How can a small protein grip a surface that mixes charged, polar and oily groups? The target, a bacterial YCII-related domain-containing protein, presents arginines beside hydrocarbon side chains and exposed backbone. Covering any polar group there displaces water, a cost the binder must repay.

Target sequence: MKTYVMAFLKRGPNRSQDSITAANLQRSHLDNITKLAQMGKLVVAGPFLDTGDLRGIYIFDVATIEQAKKLTETDLAIQQGTLVMELKLWYGSAALLKTNEIHKKIAKVEI

Starting minibinder: SSPPSRRLARLFRRLAGAEGLDSPEFRALLRRIAREVSANGDLSPEQKRIMLDNLEAARNDPLDANPQVLLVFARIVEEAGRQ

Folding the sequences together gives this model.
């Protein structure tokens, strides 16, 4: 068991962007997610599939909400307010530290 | 996978990769995918509802065209077509 920060990603209030800007914001968001997973800071990520305002969850391997905010500061969607994060300290299984490693092993076997 | 489900999966991937989220080509692709989802024999009613809701959201607001979700839909369609 250990402390993580859970992020609830929500649909943001800024909906005034044109379609090219919207695509750029989405790409910046996905690139940030990918980078954080490669660094080992993002141990769980996934979108909800419905169209509600709660769009997804992340679990960060960091000790504080401030550390989690810092990891997302270069995400243009967060900066522009097209997505909003609600961050909470979360106590959970330390086995989540192995999630990315285990996923790679399971995917290889399935292929 | 069934041929209709394989085609639909490819269409979802094309939609997820679109750069012009407000172009006539993007809107035409949305309409085609919506028709093929509705007519698909492999998808459950709940799967169709979620997919159609997302396509309508994307039509109304480009910021709601989530490529991650669209790629998940491509995989769901392929898996349904294998059953």
């Amino acid at each position: 068991m250990k402390t993580y920060v859970m992020a609830f990603l929500k649909r943001g209030p800024n909906r005034s962007q044109d379609s090219i800007t919207a695509a750029n914001l989405q790409r910046s968001h996905l690139d940030n997610i990918t980078k954080l997973a490669q660094m080992g800071k993002l141990v769980v990520a996934g979108p909800f599939l419905d169209t509600g305002d709660l769009r997804g969850i992340y679990i960060f391997d960091v000790a504080t909400i401030e550390q989690a905010k810092k990891l997302t500061e270069t995400d243009l969607a967060i900066q522009q307010g097209t997505l909003v994060m609600e961050l909470k300290l979360w106590y959970g299984s330390a086995a989540l530290l192995k999630t990315n490693e285990i996923h790679k092993k399971i995917a290889k076997v399935e292929i | 996978s069934s041929p209709p489900s394989r085609r639909l999966a490819r269409l979802f991937r094309r939609l997820a990769g679109a750069e012009g989220l407000d172009s006539p080509e993007f809107r035409a692709l949305l309409r085609r995918i919506a028709r093929e989802v509705s007519a698909n024999g492999d998808l459950s009613p709940e799967q169709k509802r979620i997919m159609l809701d997302n396509l309508e959201a994307a039509r109304n607001d480009p910021l709601d065209a989530n490529p991650q979700v669209l790629l998940v839909f491509a995989r769901i369609v392929e898996e349904a077509g294998r059953q």

The structures and binding effects below, however plausible, are computed and have not been measured. Each step alters the parent, the best design so far. Substituted residues always belong to the binder, and the residues they touch to the target.

## Step 1: Position 21

Leu21, in a loop, rests against target Ser19, Ala22 and Ala23. What happens to affinity with Leu21 to Phe?

Prediction: Affinity holds steady, and the parent stays. Phe21 covers both alanines and hydrogen-bonds to Ser19 through its backbone. Either hydrophobic side chain seems to suit this patch.

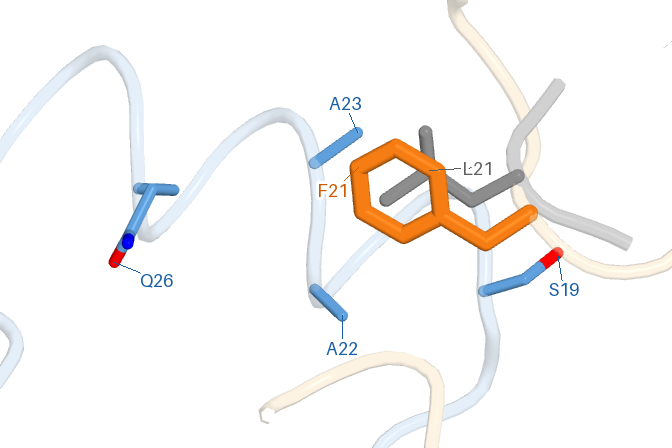
Leu21 to Phe beside target Ser19, Ala22, Ala23 and Gln26, with the old side chain gray, the new orange and the target blue. Only one of the repeated predictions is pictured each time, with dashes for its possible hydrogen bonds; the text goes by what most predictions agree on, which may be fewer bonds.

## Step 2: Positions 63 and 72

Loop residue Leu63 touches target Arg15, Gln17, Ala22 and Thr82, while Val72, in helix 4, meets Leu49. Do Leu63 to Val and Val72 to Pro affect binding?

Prediction: They seem to: binding weakens. Val63 gains a backbone hydrogen bond to Gln26 but loses Ala22 and Thr82, Pro72 only grazes the target, and two salt bridges disappear. Shorter reach or proline's strain on the helix could be responsible.

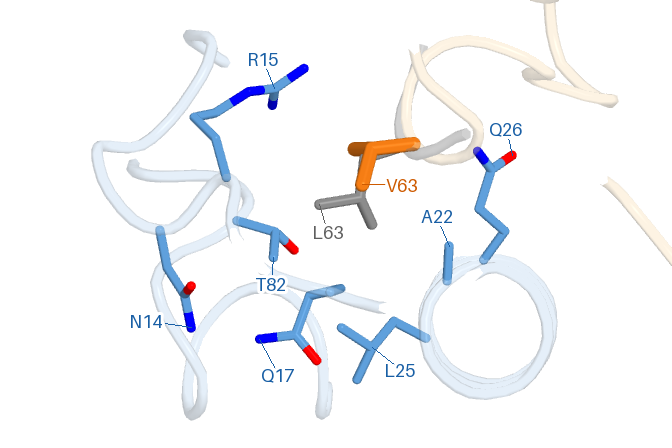
Leu63 to Val near target Arg15, Gln17, Ala22, Gln26 and Thr82.

## Step 3: Position 54

Asn54, in helix 3, hydrogen-bonds to the backbone of target Leu49 and touches Thr51. Is Asn54 to Val affinity-enhancing, affinity-reducing or neutral?

Prediction: Affinity-reducing. Valine merely brushes this target loop. Its side chain cannot hydrogen-bond, which probably leaves the backbone there short of a partner.

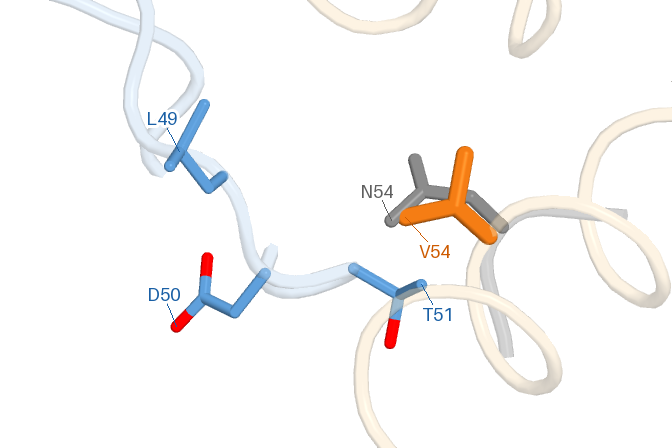
Asn54 to Val beside target Leu49, Asp50 and Thr51.

## Step 4: Position 67

Pro67, in helix 4, lies against target Gln26 and Leu30. Does the Pro67 to Ala variant gain or lose affinity?

Prediction: Neither; affinity is conserved, and proline stays. Alanine keeps only the Gln26 contact, suggesting that touching Leu30 from here adds little.

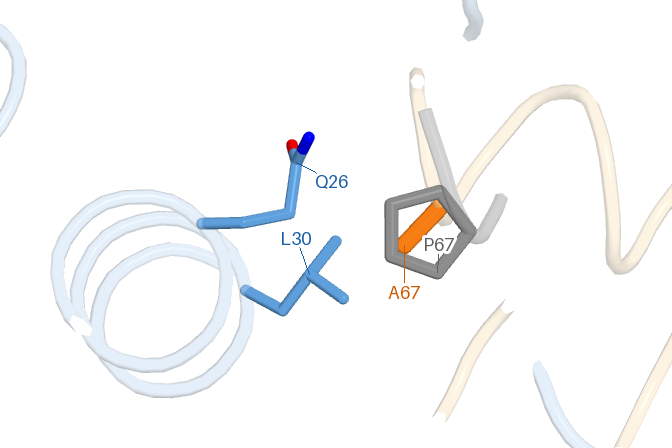
Pro67 to Ala beside target Gln26 and Leu30.

## Step 5: Positions 14 and 68

Arg14, in helix 1, has no steady target contact, while Gln68, in helix 4, touches Leu30. Is binding gained or reduced with Arg14 to Glu and Gln68 to Trp?

Prediction: Gained, and both are carried forward. Trp68 spreads across target Leu30, Ile33, Ala45, Gly46 and Pro47, while Glu14 finds no partner. Burying this oily patch under a broad ring is the likely reason, though the substitutions are not tested separately.

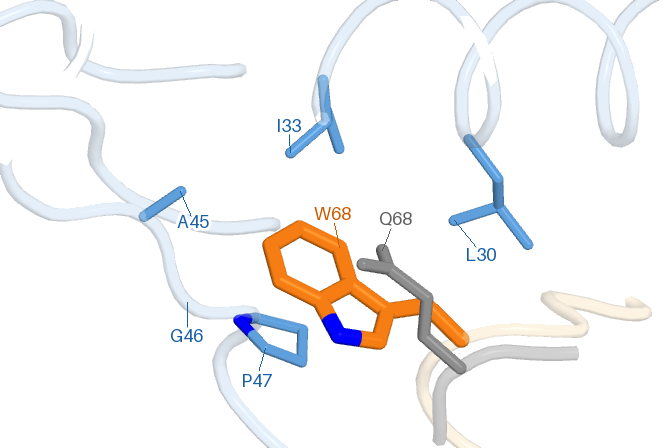
Gln68 to Trp among target Leu30, Ile33, Ala45, Gly46 and Pro47.

## Step 6: Position 20

Loop residue Gly20 makes no lasting target contact. Does Gly20 to Asp bring stronger binding than the parent's?

Prediction: Yes, and this becomes the parent. Asp20 hydrogen-bonds to target Ser19 and leans on Ile20, while binder Leu21 forms a backbone-to-backbone hydrogen bond with Ser19. The carboxylate plausibly anchors a loop that glycine leaves flexible.

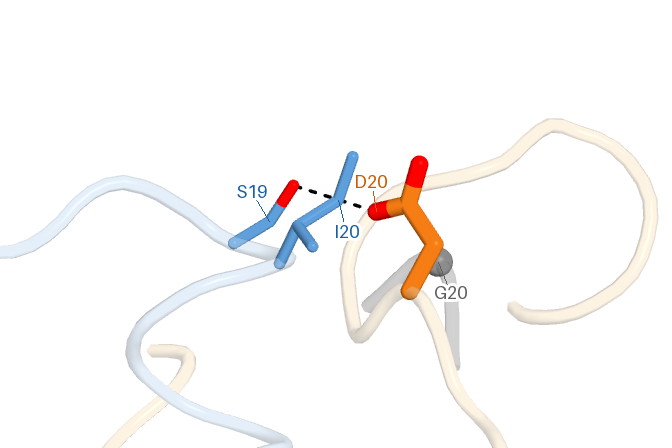
Gly20 to Asp beside target Ser19 and Ile20.

## Step 7: Positions 64 and 73

Loop residue Asp64 forms salt bridges with target Arg11, Arg15 and Arg55, while Phe73, in helix 4, grazes Leu49. What happens to affinity with Asp64 to Gln and Phe73 to Tyr?

Prediction: Affinity falls sharply. Neutral Gln64 manages only a hydrogen bond to Arg11. Tyr73 bonds to the Leu49 backbone, but binder Asn54 loses its own bond there. Leaving the arginine cluster without this negative charge is probably costly, though tyrosine may share the blame.

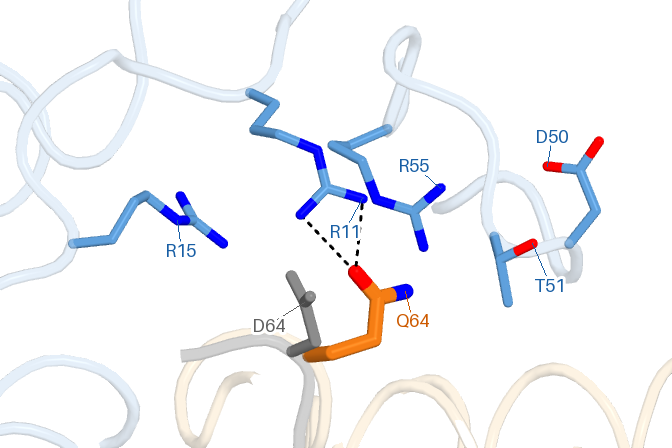
Asp64 to Gln near target Arg11, Arg15 and Arg55.

## Step 8: Positions 21 and 53

Leu21 bonds to the backbone of target Ser19 and covers Ala22 and Ala23, while Asp53, in helix 3, skims Thr51. Do Leu21 to Ile and Asp53 to Asn affect binding?

Prediction: They seem to: binding weakens. Ile21 keeps the same neighbours but loses the backbone bond, and Asn53 still skims Thr51. Isoleucine's branching close to the backbone may shift the loop, or the lost charge may matter.

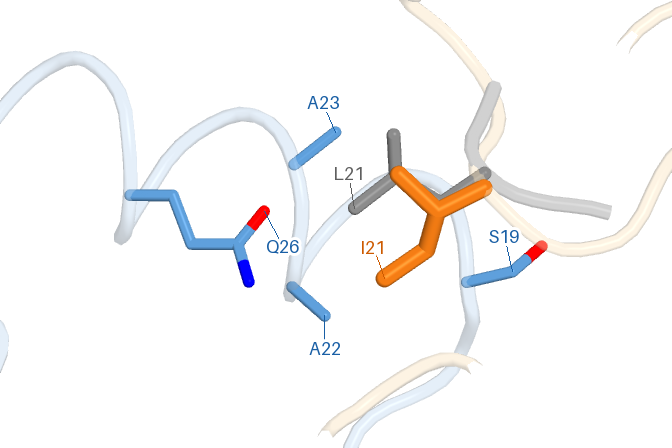
Leu21 to Ile beside target Ser19, Ala22, Ala23 and Gln26.

## Step 9: Position 4

Pro4, in helix 1, sits away from the target. Does Pro4 to Ala enhance affinity, reduce it or leave it alone?

Prediction: It is affinity-neutral and is not kept. Alanine is also out of reach, which likely explains the indifference.

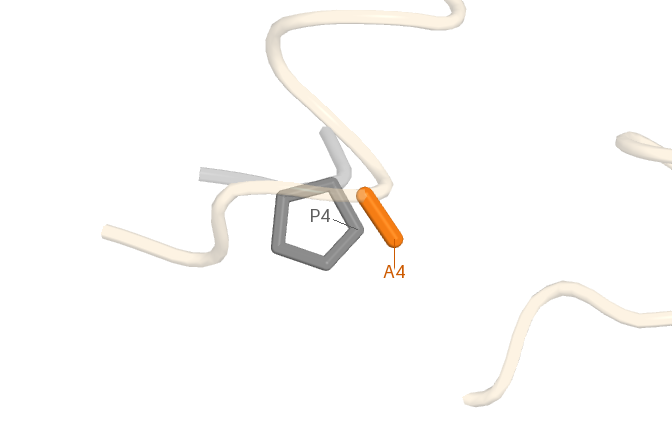
Pro4 to Ala, with no target residue close enough to draw.

## Step 10: Position 19

Loop residue Glu19 lightly brushes target Ile20 and Ala23. Compared with the parent, does Glu19 to Gly gain or lose affinity?

Prediction: Neither, so the parent stands. Glycine's contacts are equally faint, suggesting that the glutamate side chain contributes little.

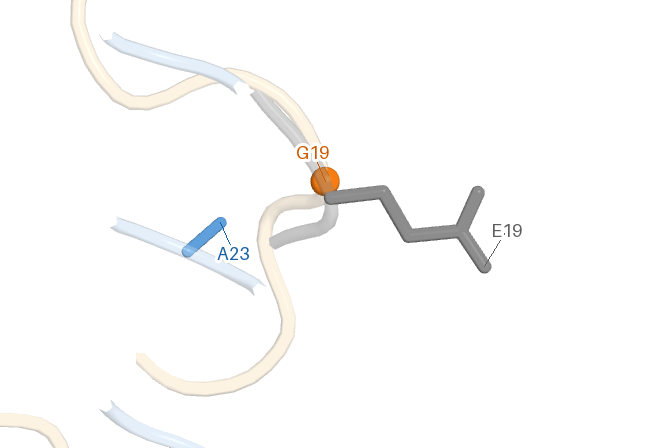
Glu19 to Gly near target Ala23.

## Step 11: Positions 21 and 73

Leu21 still covers target Ala22 and Ala23, and Phe73 grazes Leu49. Is binding gained or reduced with Leu21 to Gln and Phe73 to Tyr?

Prediction: Reduced. Gln21 hydrogen-bonds to Gln26 but leaves Ala22, and Tyr73 again bonds to the Leu49 backbone. The new bonds may not repay the cost of displacing water, though neither substitution is isolated.

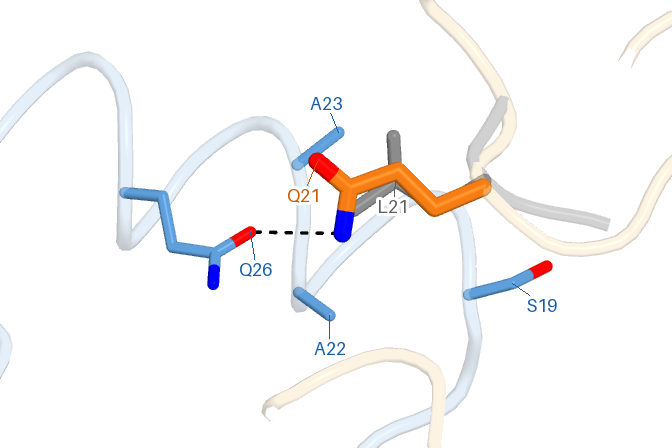
Leu21 to Gln beside target Ser19, Ala22, Ala23 and Gln26.

## Step 12: Position 69

Val69, in helix 4, sits against target Pro47. Does Val69 to His strengthen binding?

Prediction: No, binding weakens. Histidine keeps Pro47 and hydrogen-bonds to the Phe48 backbone, but binder Asp64 loses its bridge to Arg55 and binder Val72 loses Leu49. The larger, polar ring probably crowds its neighbours.

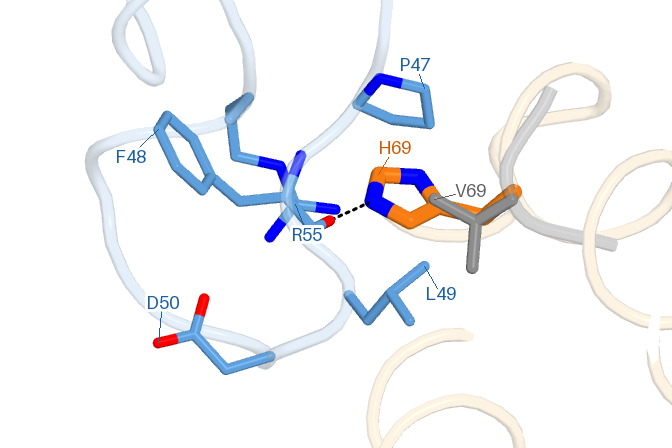
Val69 to His near target Pro47, Phe48, Leu49 and Arg55.

## Step 13: Positions 18 and 21

Loop residue Ala18 just reaches target Ala23, which Leu21 covers along with Ala22. What happens to affinity with Ala18 to Gln and Leu21 to Arg?

Prediction: Affinity falls. Gln18 has no steady contact, Arg21 trades Ala22 for a hydrogen bond to Gln26, and binder Asp20 loses Ser19 and Ile20. A long, charged side chain may unseat this loop.

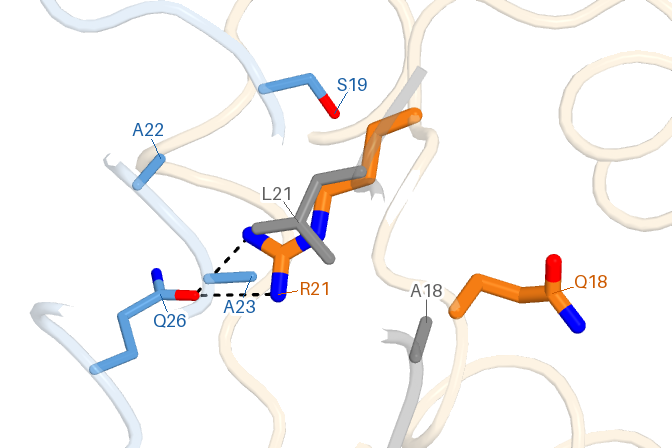
Leu21 to Arg and Ala18 to Gln near target Ser19, Ala22, Ala23 and Gln26.

## Step 14: Positions 63 and 64

Leu63 nestles among target Arg15, Gln17, Ala22 and Thr82, and Asp64 bridges three arginines. Do Leu63 to Phe and Asp64 to Trp affect binding?

Prediction: They appear to weaken it. Phe63 moves to Arg11, Arg55 and Leu83, while Trp64 lies on Thr51 and Arg55. Aromatic contact seems a poor replacement for the lost salt bridges, as in step 7 leaving the arginines short of negative charge.

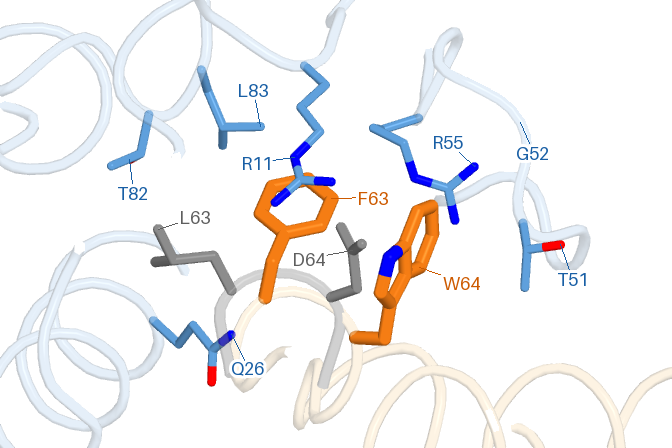
Leu63 to Phe and Asp64 to Trp near target Arg11, Thr51, Arg55 and Leu83.

## Step 15: Positions 20 and 53

Asp20 engages target Ser19 and Ile20, while Asp53 skims Thr51. Are Asp20 to Ser and Asp53 to Glu together affinity-enhancing, affinity-reducing or neutral?

Prediction: Affinity-reducing. Ser20 still bonds to Ser19 but misses Ile20, and binder Leu21 loses its backbone bond. Glu53 remains peripheral, so the smaller, uncharged serine is the likelier cause.

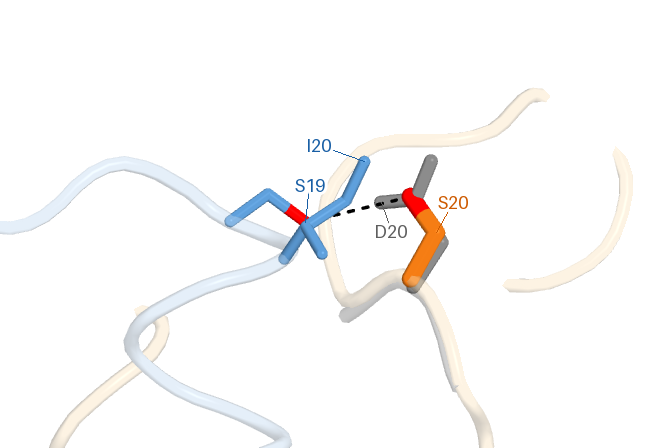
Asp20 to Ser beside target Ser19 and Ile20.

## Step 16: Position 63

Leu63 touches four target residues and also hydrogen-bonds to Gln26 through its backbone. Does the Leu63 to Pro variant gain or lose affinity?

Prediction: It loses affinity. Only the Gln26 bond survives, and binder Asp64 loses Arg55. Like valine and phenylalanine, proline fails to reproduce leucine's contacts, suggesting that shape matters as well as oiliness.

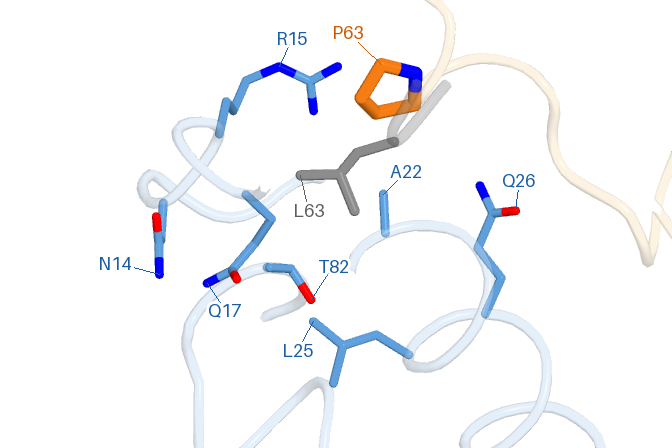
Leu63 to Pro near target Arg15, Gln17, Ala22, Gln26 and Thr82.

## Step 17: Positions 21 and 24

Leu21 holds target Ser19, Ala22 and Ala23, while Pro24, in helix 2, has no steady contact. Is binding gained or reduced with Leu21 to Phe and Pro24 to Glu?

Prediction: Gained, and both are kept. Phe21 retains leucine's contacts and reaches Gln26, and the backbone of binder Gly17 bonds to Arg27. Glu24 finds no partner. Since Phe21 alone is neutral in step 1, the gain may depend on Glu24 or on the substitutions adopted since; the contacts cannot settle which.

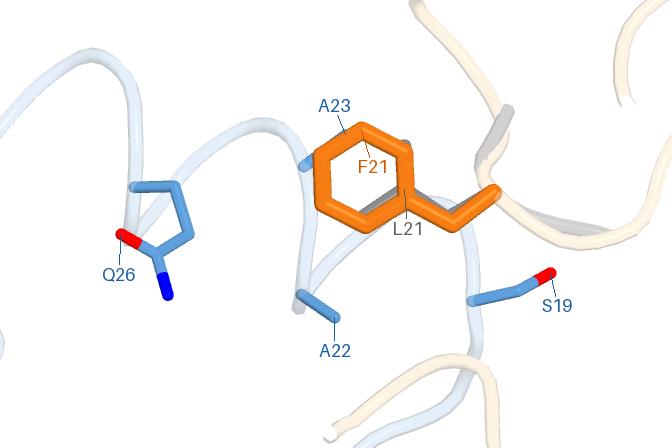
Leu21 to Phe beside target Ser19, Ala22, Ala23 and Gln26.

## What the target wants

The best design carries Arg14 to Glu, Gly20 to Asp, Leu21 to Phe, Pro24 to Glu and Gln68 to Trp. It is predicted to bind far better than the start, with a confidently modelled interface.

Final minibinder: SSPPSRRLARLFRELAGAEDFDSEEFRALLRRIAREVSANGDLSPEQKRIMLDNLEAARNDPLDANPWVLLVFARIVEEAGRQ

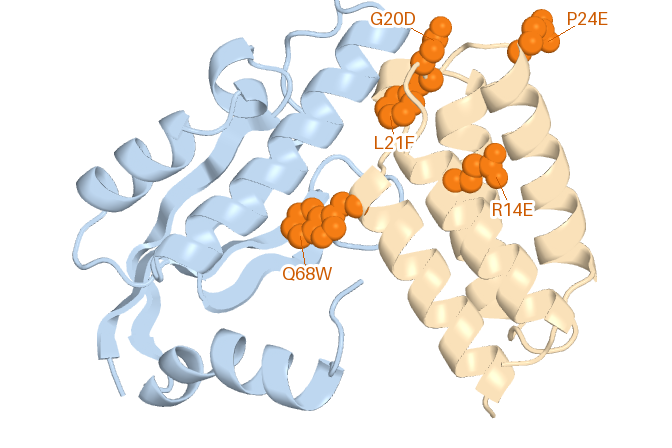
The final complex, with the target pale blue, the binder pale orange and side chains that differ from the start as orange spheres.

The predictions favor matching each patch's chemistry. Binder Asp64 supplies negative charge to target Arg11, Arg15 and Arg55, with leucine fitting beside it at 63. A broad aromatic at binder 68 covers the oily surface around target Leu30, Ile33 and Pro47, alongside a compact valine at 69. Binder Asp20 and Asn54 provide hydrogen bonds to target Ser19 and the Leu49 backbone, while phenylalanine or leucine at 21 covers target Ala22 and Ala23.

The predictions disfavor valine at binder 54, histidine at 69 and proline at 63. Paired substitutions also caution, less directly, against removing the charge at 64, polar side chains at 21 and tyrosine at 73. An added hydrogen bond appears to be a poor trade when it disturbs the packing or salt bridges around it.